A glutamate wedged between two valines on a β-strand is the most distinctive residue of this site on transcription elongation factor GreA from Conexibacter. A short helix lies beside that strand, and the design facing both was an 80-residue minibinder. None of these binders was made or assayed, so every structure and outcome is computed.

Target sequence: MSTVANQQQLITREGYERLRAELDRLTTIQRRRVADDLRDARDDGSEPGENAGLAGLLDDQAALERRIEELRTTLSLVTVADPPALGVAGIGQRIRIRIGGGGPRDCQLVGPVEADPATGGISIVSPIGQALVGLRAGETVEVVTPGGIRVVELISVG

Starting binder: STVYEYPGMRIIVNRYEDNYVVSVRRKGDSIVAIGKILENEESIREAIELFRDLYRKKGKLTEEEFRNIERVLEELLREQ

Predicted complex (target, then binder):
Amino acid sequence: MSTVANQQQLITREGYERLRAELDRLTTIQRRRVADDLRDARDDGSEPGENAGLAGLLDDQAALERRIEELRTTLSLVTVADPPALGVAGIGQRIRIRIGGGGPRDCQLVGPVEADPATGGISIVSPIGQALVGLRAGETVEVVTPGGIRVVELISVG
Amino acid sequence: STVYEYPGMRIIVNRYEDNYVVSVRRKGDSIVAIGKILENEESIREAIELFRDLYRKKGKLTEEEFRNIERVLEELLREQ
Repeated sequence: MSTVANQQQLITREGYERLRAELDRLTTIQRRRVADDLRDARDDGSEPGENAGLAGLLDDQAALERRIEELRTTLSLVTVADPPALGVAGIGQRIRIRIGGGGPRDCQLVGPVEADPATGGISIVSPIGQALVGLRAGETVEVVTPGGIRVVELISVG
Repeated sequence: STVYEYPGMRIIVNRYEDNYVVSVRRKGDSIVAIGKILENEESIREAIELFRDLYRKKGKLTEEEFRNIERVLEELLREQ
């Protein structure tokens, strides 16, 4: 038991299923490449992977295998978490926030492996995520970080 | 994590690889402030001054609340 380890391992149901689907897709691609390589070797009498563009294929294959192993490891370590009580910010909740004097932003609180600024996923272990967990709409928290103080306001949950 | 109980407030210190996350809660579990503090003397001293600003400049903490926070952070300093 460790609060820190538990939070690092948390993932939303949606995130888990997305990573699972990606793993399934990549393993299907891997199976197809092995079958194609075996067929090519029989057809022209060469070893698999001796076709033109071999260097590019080997780079792609190594990246594919690395991503597959990464996904398997991640999925073996994560725990799917349920959102907290209704109206309370926590993992899985879609929220609207304001940081400092900036404009409102739509975000989702997510596990650390799901964090993505491009999609508005805020990790529950980040300073901003830690400040938001447990808040209700209308509440603010003063966040002390190296170099200054920031105000985080939770505008709405859900 | 370490929980410090005071009349009307709680201060919770969570320890991570190279930093602390210090949350300050009032009775009823409302969060007043949270700080991410690197695990070194300079960062802890800076955090004390920033929490003092929450009391002195922003009026978000009472004097007693700041003194309790300061006491906890000074304990972290002694651990360095």

In the starting model, the binder's fourth strand paired with the target's strand, backbone to backbone, at E142 and V144. The binder's first helix covered the target's V144 and I149. Each candidate was built on the best design so far and compared with it, and I call that design the reference. Changes always refer to the binder.

## Candidate 1: V32W/L50S

In terms of predicted binding, V32W/L50S was a large step backward from the starting design. No reliable complex emerged. Binder V32 had hydrogen-bonded through its backbone to target E142, while binder L50 covered target V144, G148 and I149. Tryptophan may have crowded the strand pairing, or serine may have left that nonpolar patch bare.

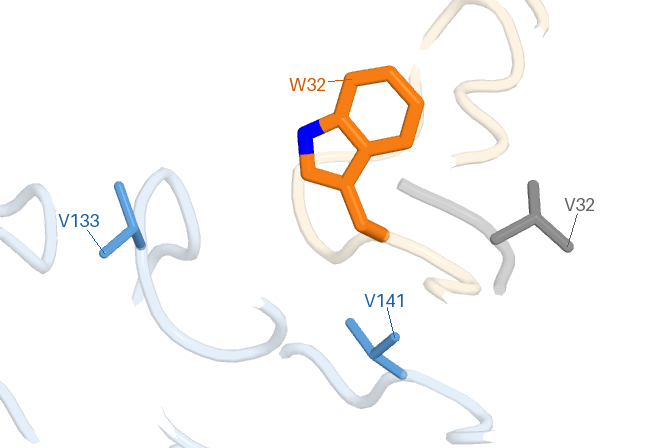
V32W laid onto the earlier pose near target V133 and V141, with the old side chain gray, the new one orange and target residues blue. Throughout, dashed lines are the polar contacts of just the one model drawn; the discussion ignores those that don't recur across predictions.

## Candidate 2: A33S/I34S/A47G

Bottom line on A33S/I34S/A47G: much poorer predicted binding. The model could not place the binder with confidence. Its I34 had rested against target Q130, A131 and V143, and its A33 against target E142. Serine would fill far less space at 34, and glycine could loosen the first helix at 47, which had no steady target contact. The effects could not be separated.

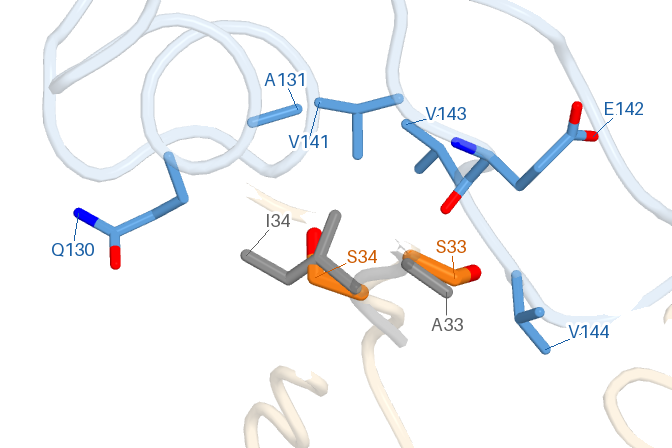
I34S and A33S laid onto the earlier pose, near target Q130, A131 and V141 to V144.

## Candidate 3: S30K/K36I

S30K/K36I was predicted to be favorable for binding, and it became the reference. Binder K30, in a loop, formed a salt bridge with target E139, where serine had made no steady contact. Binder I36 kept the lysine's contact with target P127 and backbone bond to target V144, and took over target V143 from binder I34. Both the charge pair and a strand-friendly, nonpolar side chain could have helped.

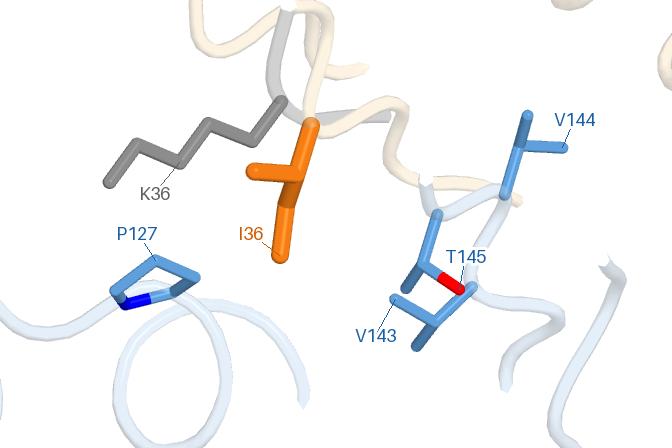
K36I with target P127, V143, V144 and T145.

## Candidate 4: A33I

With A33I, the modelled binder appeared to hold the target far less tightly. The alanine had only grazed target V141 and E142, and the variant found no dependable pose. Isoleucine usually suits strands, so my guess is that it lacked room in this particular arrangement.

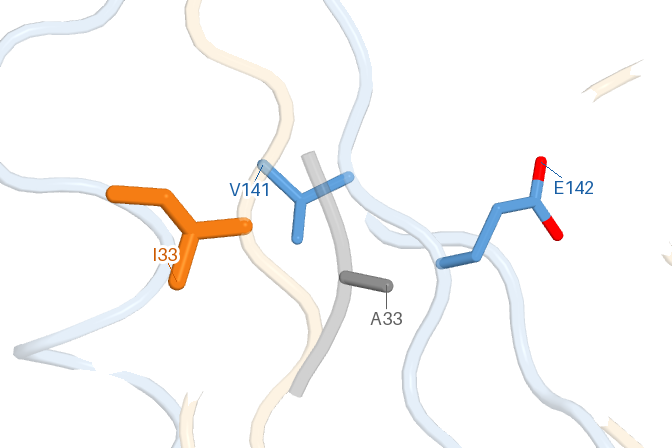
A33I laid onto the earlier pose beside target V141 and E142.

## Candidate 5: K58M

For computed binding, K58M was a major step down from the reference. Binder K58, on the first helix, had formed a salt bridge with target E142, and with methionine there the complex became uncertain. Methionine has similar reach but no charge, which suggests that the glutamate needed a positive partner.

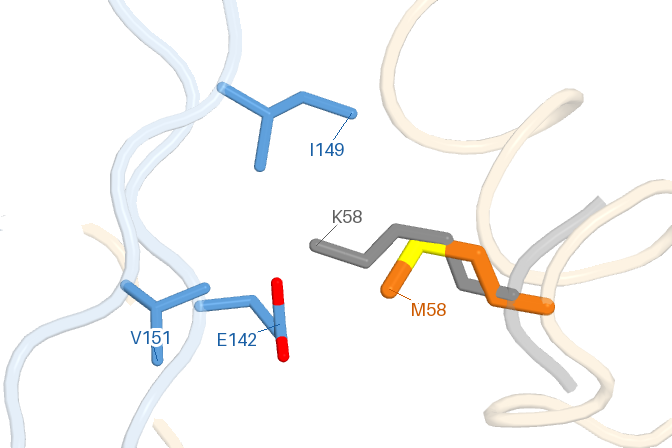
K58M laid onto the earlier pose near target E142, I149 and V151.

## Candidate 6: I34K

The verdict on I34K was improved predicted binding, so it became the reference. Like the isoleucine, binder K34 touched target A131 and paired with the backbone of target E142 and V144. It also lay against target V141 and hydrogen-bonded to the backbone of target Q130, A131 and V133. The target's helix ends there, leaving carbonyl oxygens exposed, and lysine probably capped them in a way isoleucine cannot.

Elsewhere, binder Y16 and N19 gained hydrogen bonds to target Q7 and Q130, respectively. Binder K30 lost its salt bridge, and binder I36 slipped off target P127.

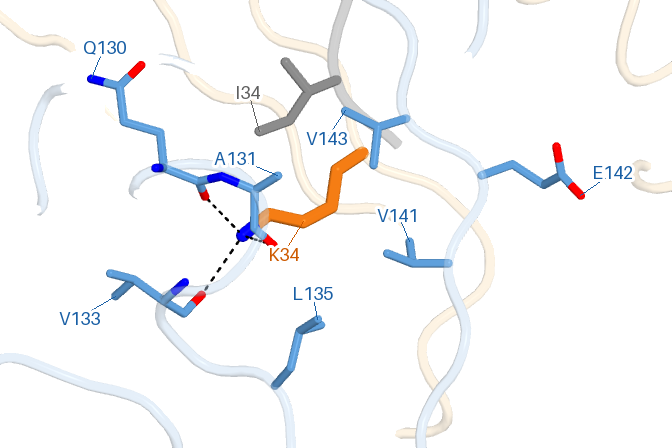
I34K among target Q130, A131, V133, L135 and V141 to V143.

## Candidate 7: I36M/F51Y/K60R

I36M/F51Y/K60R was computed to be strongly unfavorable for binding. The binder moved to a different surface. Its residues 36, 51 and 60 had touched target Q130/V143, V144 and E142, respectively. Now binder M36 met target R31 and V34, binder Y51 met target L38, and binder R60 sat near the like charge of target R39. Which change dislodged the original pose was unclear.

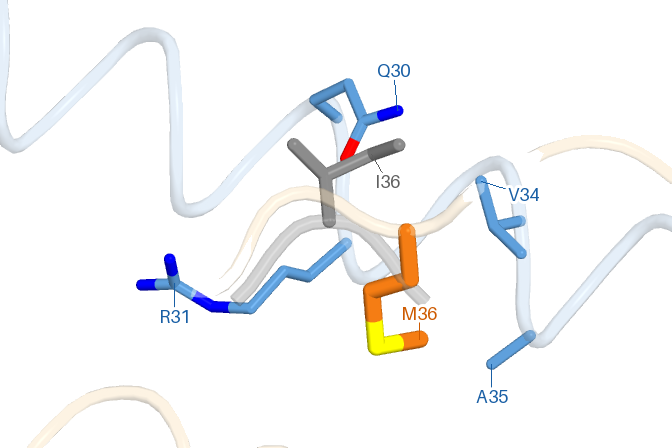
I36M with the old binder laid onto the new pose, near target Q30, R31, V34 and A35.

## Candidate 8: L50E/I69V

With L50E/I69V, the binder appeared to bind about as tightly in the prediction, and the reference stayed. Binder E50 still touched target V144 and I149, presumably through its methylenes, but lost G148. Position 69, on the second helix, had no steady target contact either way. Binder I36 gained target P127 and A131, perhaps offsetting the loss of binder E46's contacts with target P146 and G147 and of binder Y16's hydrogen bond.

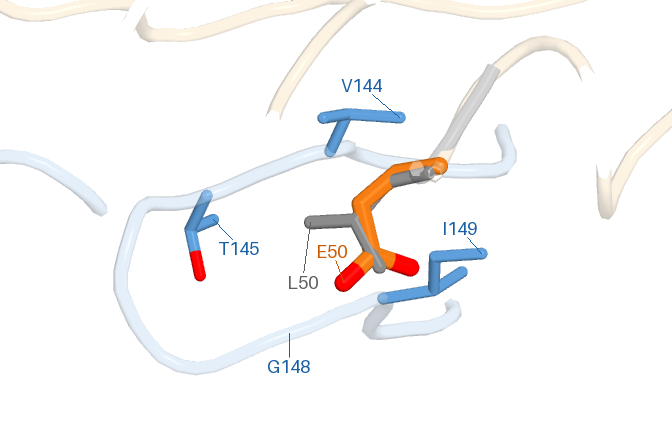
L50E with target V144, T145, G148 and I149.

## Candidate 9: N19D/L38K/E46D

As far as predicted binding went, N19D/L38K/E46D fell well behind the reference. Binder D19 lost the asparagine's hydrogen bond to target Q130. Binder D46, shorter than glutamate, no longer reached target P146 or the G147 backbone, although binder K38 still touched P146 as leucine had. Binder Y16 and R25 also lost hydrogen bonds. Small gains at binder K34 and I36 apparently did not make up for this fraying.

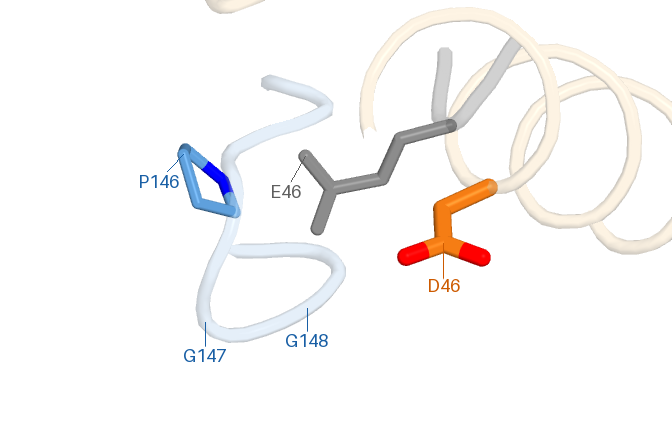
E46D near target P146, G147 and G148.

## Candidate 10: I31T

The upshot for I31T was far weaker predicted binding. Binder I31, at the start of the fourth strand, had nestled against target L135, E139 and V141, and the variant had no trustworthy placement. Threonine is smaller and more polar, so it probably covered that mostly greasy spot poorly in this pose.

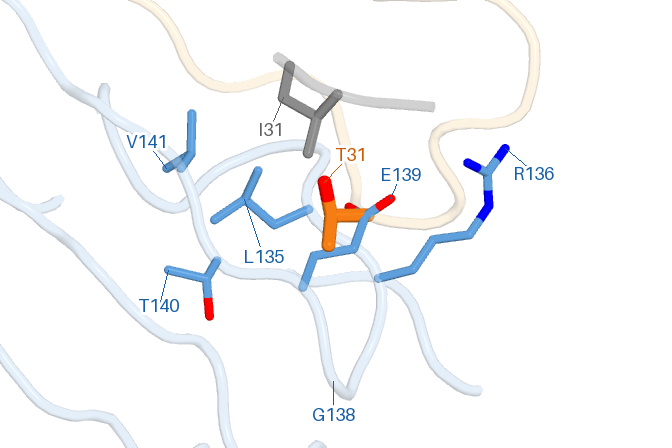
I31T laid onto the earlier pose near target L135, R136 and G138 to V141.

## Candidate 11: L50E

L50E alone was highly unfavorable for modelled binding. No convincing complex formed once the leucine over target V144, G148 and I149 was replaced. Burying a carboxylate there could be costly, yet the same change was tolerated alongside I69V in candidate 8. The contacts did not explain the difference, so I would treat glutamate here as risky.

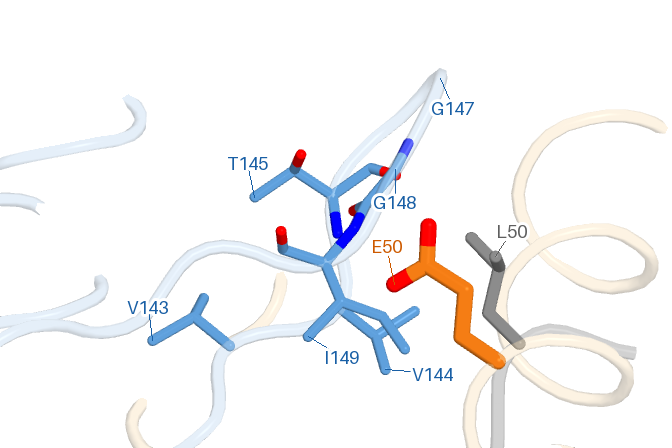
L50E laid onto the earlier pose near target V143 to T145 and G147 to I149.

## Candidate 12: N19K/I36S/L50I

With N19K/I36S/L50I, the binder was expected to bind much more weakly, and its position was left unresolved. The changes altered the hydrogen-bond partner of target Q130, shrank the side chain against target V143, and reshaped the one over target V144 and I149. Any of them could have been responsible.

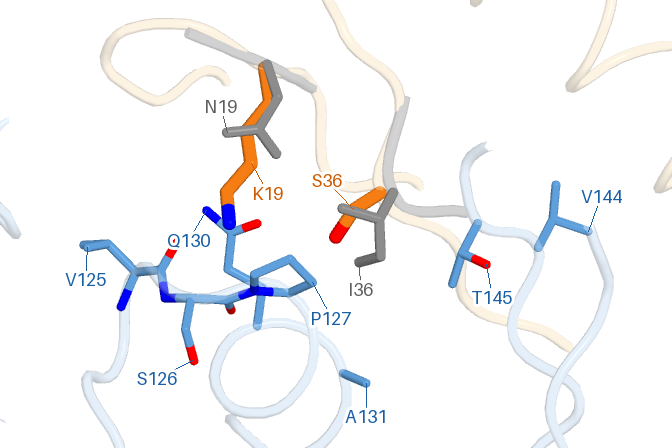
I36S and N19K laid onto the earlier pose near target P127, Q130, A131 and V144.

## Candidate 13: K34R/E46Y

In predicted binding, K34R/E46Y was a big retreat from the reference, with no well-defined pose. Arginine kept the charge at 34, but its broad, flat tip may not have fitted the target carbonyls at Q130, A131 and V133. Tyrosine also replaced the glutamate that bonded to the target's G147 backbone, so arginine alone could not be blamed.

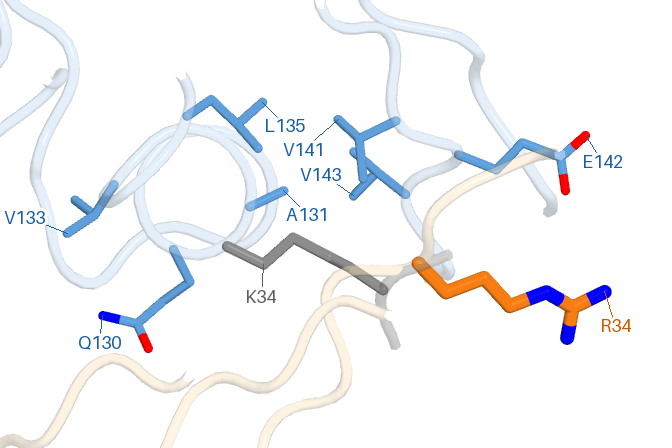
K34R among target Q130, A131, V133, L135 and V141 to V143.

## Candidate 14: R71K

Bottom line on R71K: predicted binding essentially unaffected, and the reference was kept. Neither side chain at this second-helix position made steady contact with the target. The hydrogen bond from binder Y16 to target Q7 disappeared, which suggests it contributed little.

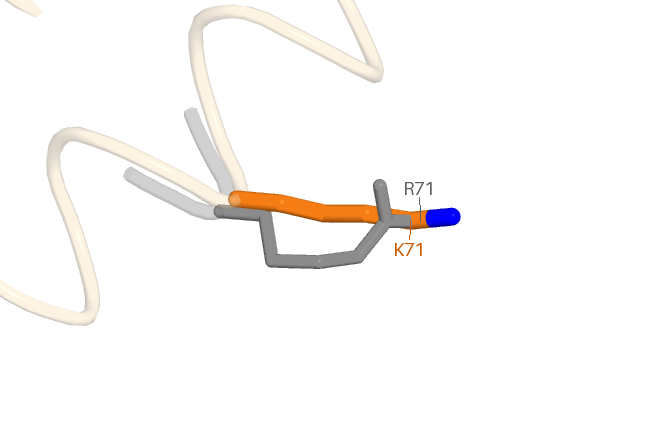
R71K, with no target residue close enough to draw.

## Candidate 15: K27L/I31T/A33I

K27L/I31T/A33I came out favorable for predicted binding and became the reference. Binder T31 now touched target E142 instead of L135, E139 and V141, and binder V32 took over L135. Binder K30 and V32 gained backbone bonds to target T140, while binder I33 brushed target E142 and V144. The losses were binder I36's backbone bond to target V144, binder D29's salt bridge with target R136, and binder Y16's hydrogen bond.

I31T and A33I had each scored poorly alone. Here the strand seems to have settled differently, taking threonine off the greasy spot and accommodating isoleucine. Loop position 27 had no steady target contact before or after, and its share in the result was never isolated.

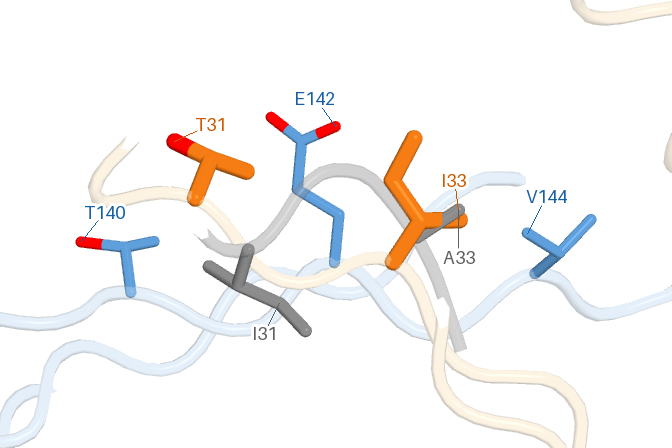
I31T and A33I with the old binder laid onto the new pose, beside target T140, E142 and V144.

## Candidate 16: R25H/F51Y

With R25H/F51Y, the binder appeared far less tightly bound in the model. Binder R25, on the third strand, had reached the target's G134 backbone and formed a salt bridge with target E139, despite the nearby positive charge of target R136. Histidine, shorter and mostly neutral, made no steady contact. Binder Y51 still touched target V144 as phenylalanine had. That points toward R25H, though the added hydroxyl might also have cost something.

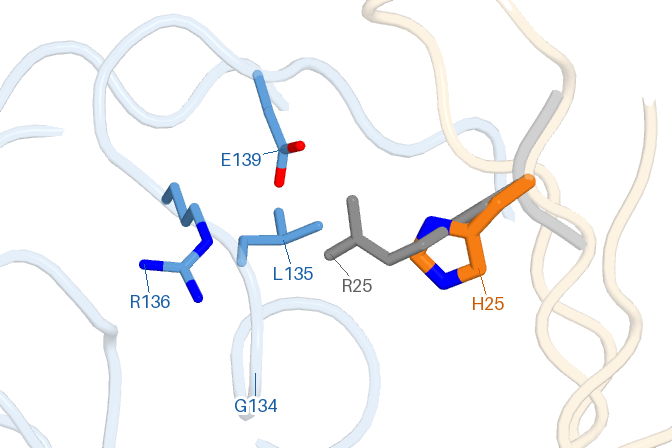
R25H near target G134, L135, R136 and E139.

## Candidate 17: K30R/I33N/L54F

For expected binding, K30R/I33N/L54F was a long step backward, and no credible pose remained. Binder K30 had bonded to target T140 through its backbone, which arginine could also do. The likelier culprits were asparagine, a poor strand former, at 33, or bulky phenylalanine where binder L54 had fitted against target V144 and I149.

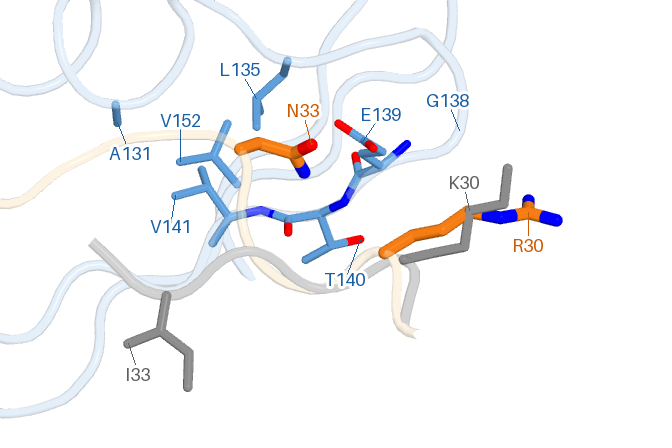
K30R and I33N laid onto the earlier pose near target A131, L135 and G138 to V141.

## Candidate 18: K34I

The result for K34I was much poorer predicted binding. Restoring the original isoleucine removed the amine that bonded to the target backbone at Q130, A131 and V133, and the binder no longer docked reliably. Isoleucine had supported a pose in the starting design, so the rearranged interface seems to have depended more heavily on the lysine.

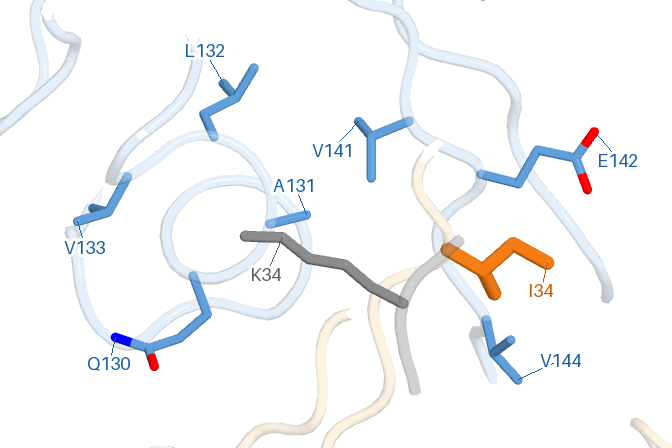
K34I laid onto the earlier pose near target Q130 to V133, V141, E142 and V144.

## What the predictions favor

Candidate 15 was the best overall, carrying K27L/S30K/I31T/A33I/I34K/K36I. Its predicted binding was far better than that of the start, and its interface was modelled with confidence.

Final binder: STVYEYPGMRIIVNRYEDNYVVSVRRLGDKTVIKGIILENEESIREAIELFRDLYRKKGKLTEEEFRNIERVLEELLREQ

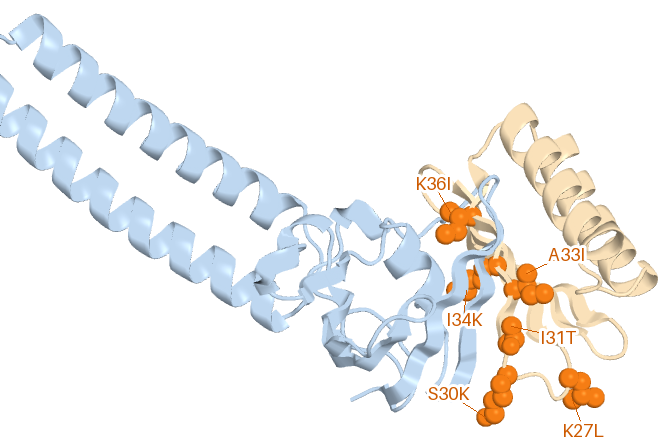
The final complex, with the target pale blue, the binder pale orange and side chains that differ from the start as orange spheres.

The predictions favored a binder strand paired with target T140, E142 and V144 through the backbone of positions 30, 32 and 34. Lysine at 34, capping the target's helix, had the clearest support, having been tested alone in both directions.

Around that core, the models favored nonpolar side chains: binder V32 against target L135, binder I36 against target P127 and V143, and binder L50, F51 and L54 over target V144 and its neighbors. They also favored a positive partner for target E142, supplied first by binder K58 and finally by K60. At the rim, binder R25 reached target G134 and E139, and binder N19 bonded to target Q130, though neither was tested alone.

The predictions argued against removing the lysines at 34 or 58 and, less firmly, against putting small polar or charged residues on the nonpolar patches. Changes at 31 and 33 were disfavored singly, and are best judged together with the way the whole strand sits on the target.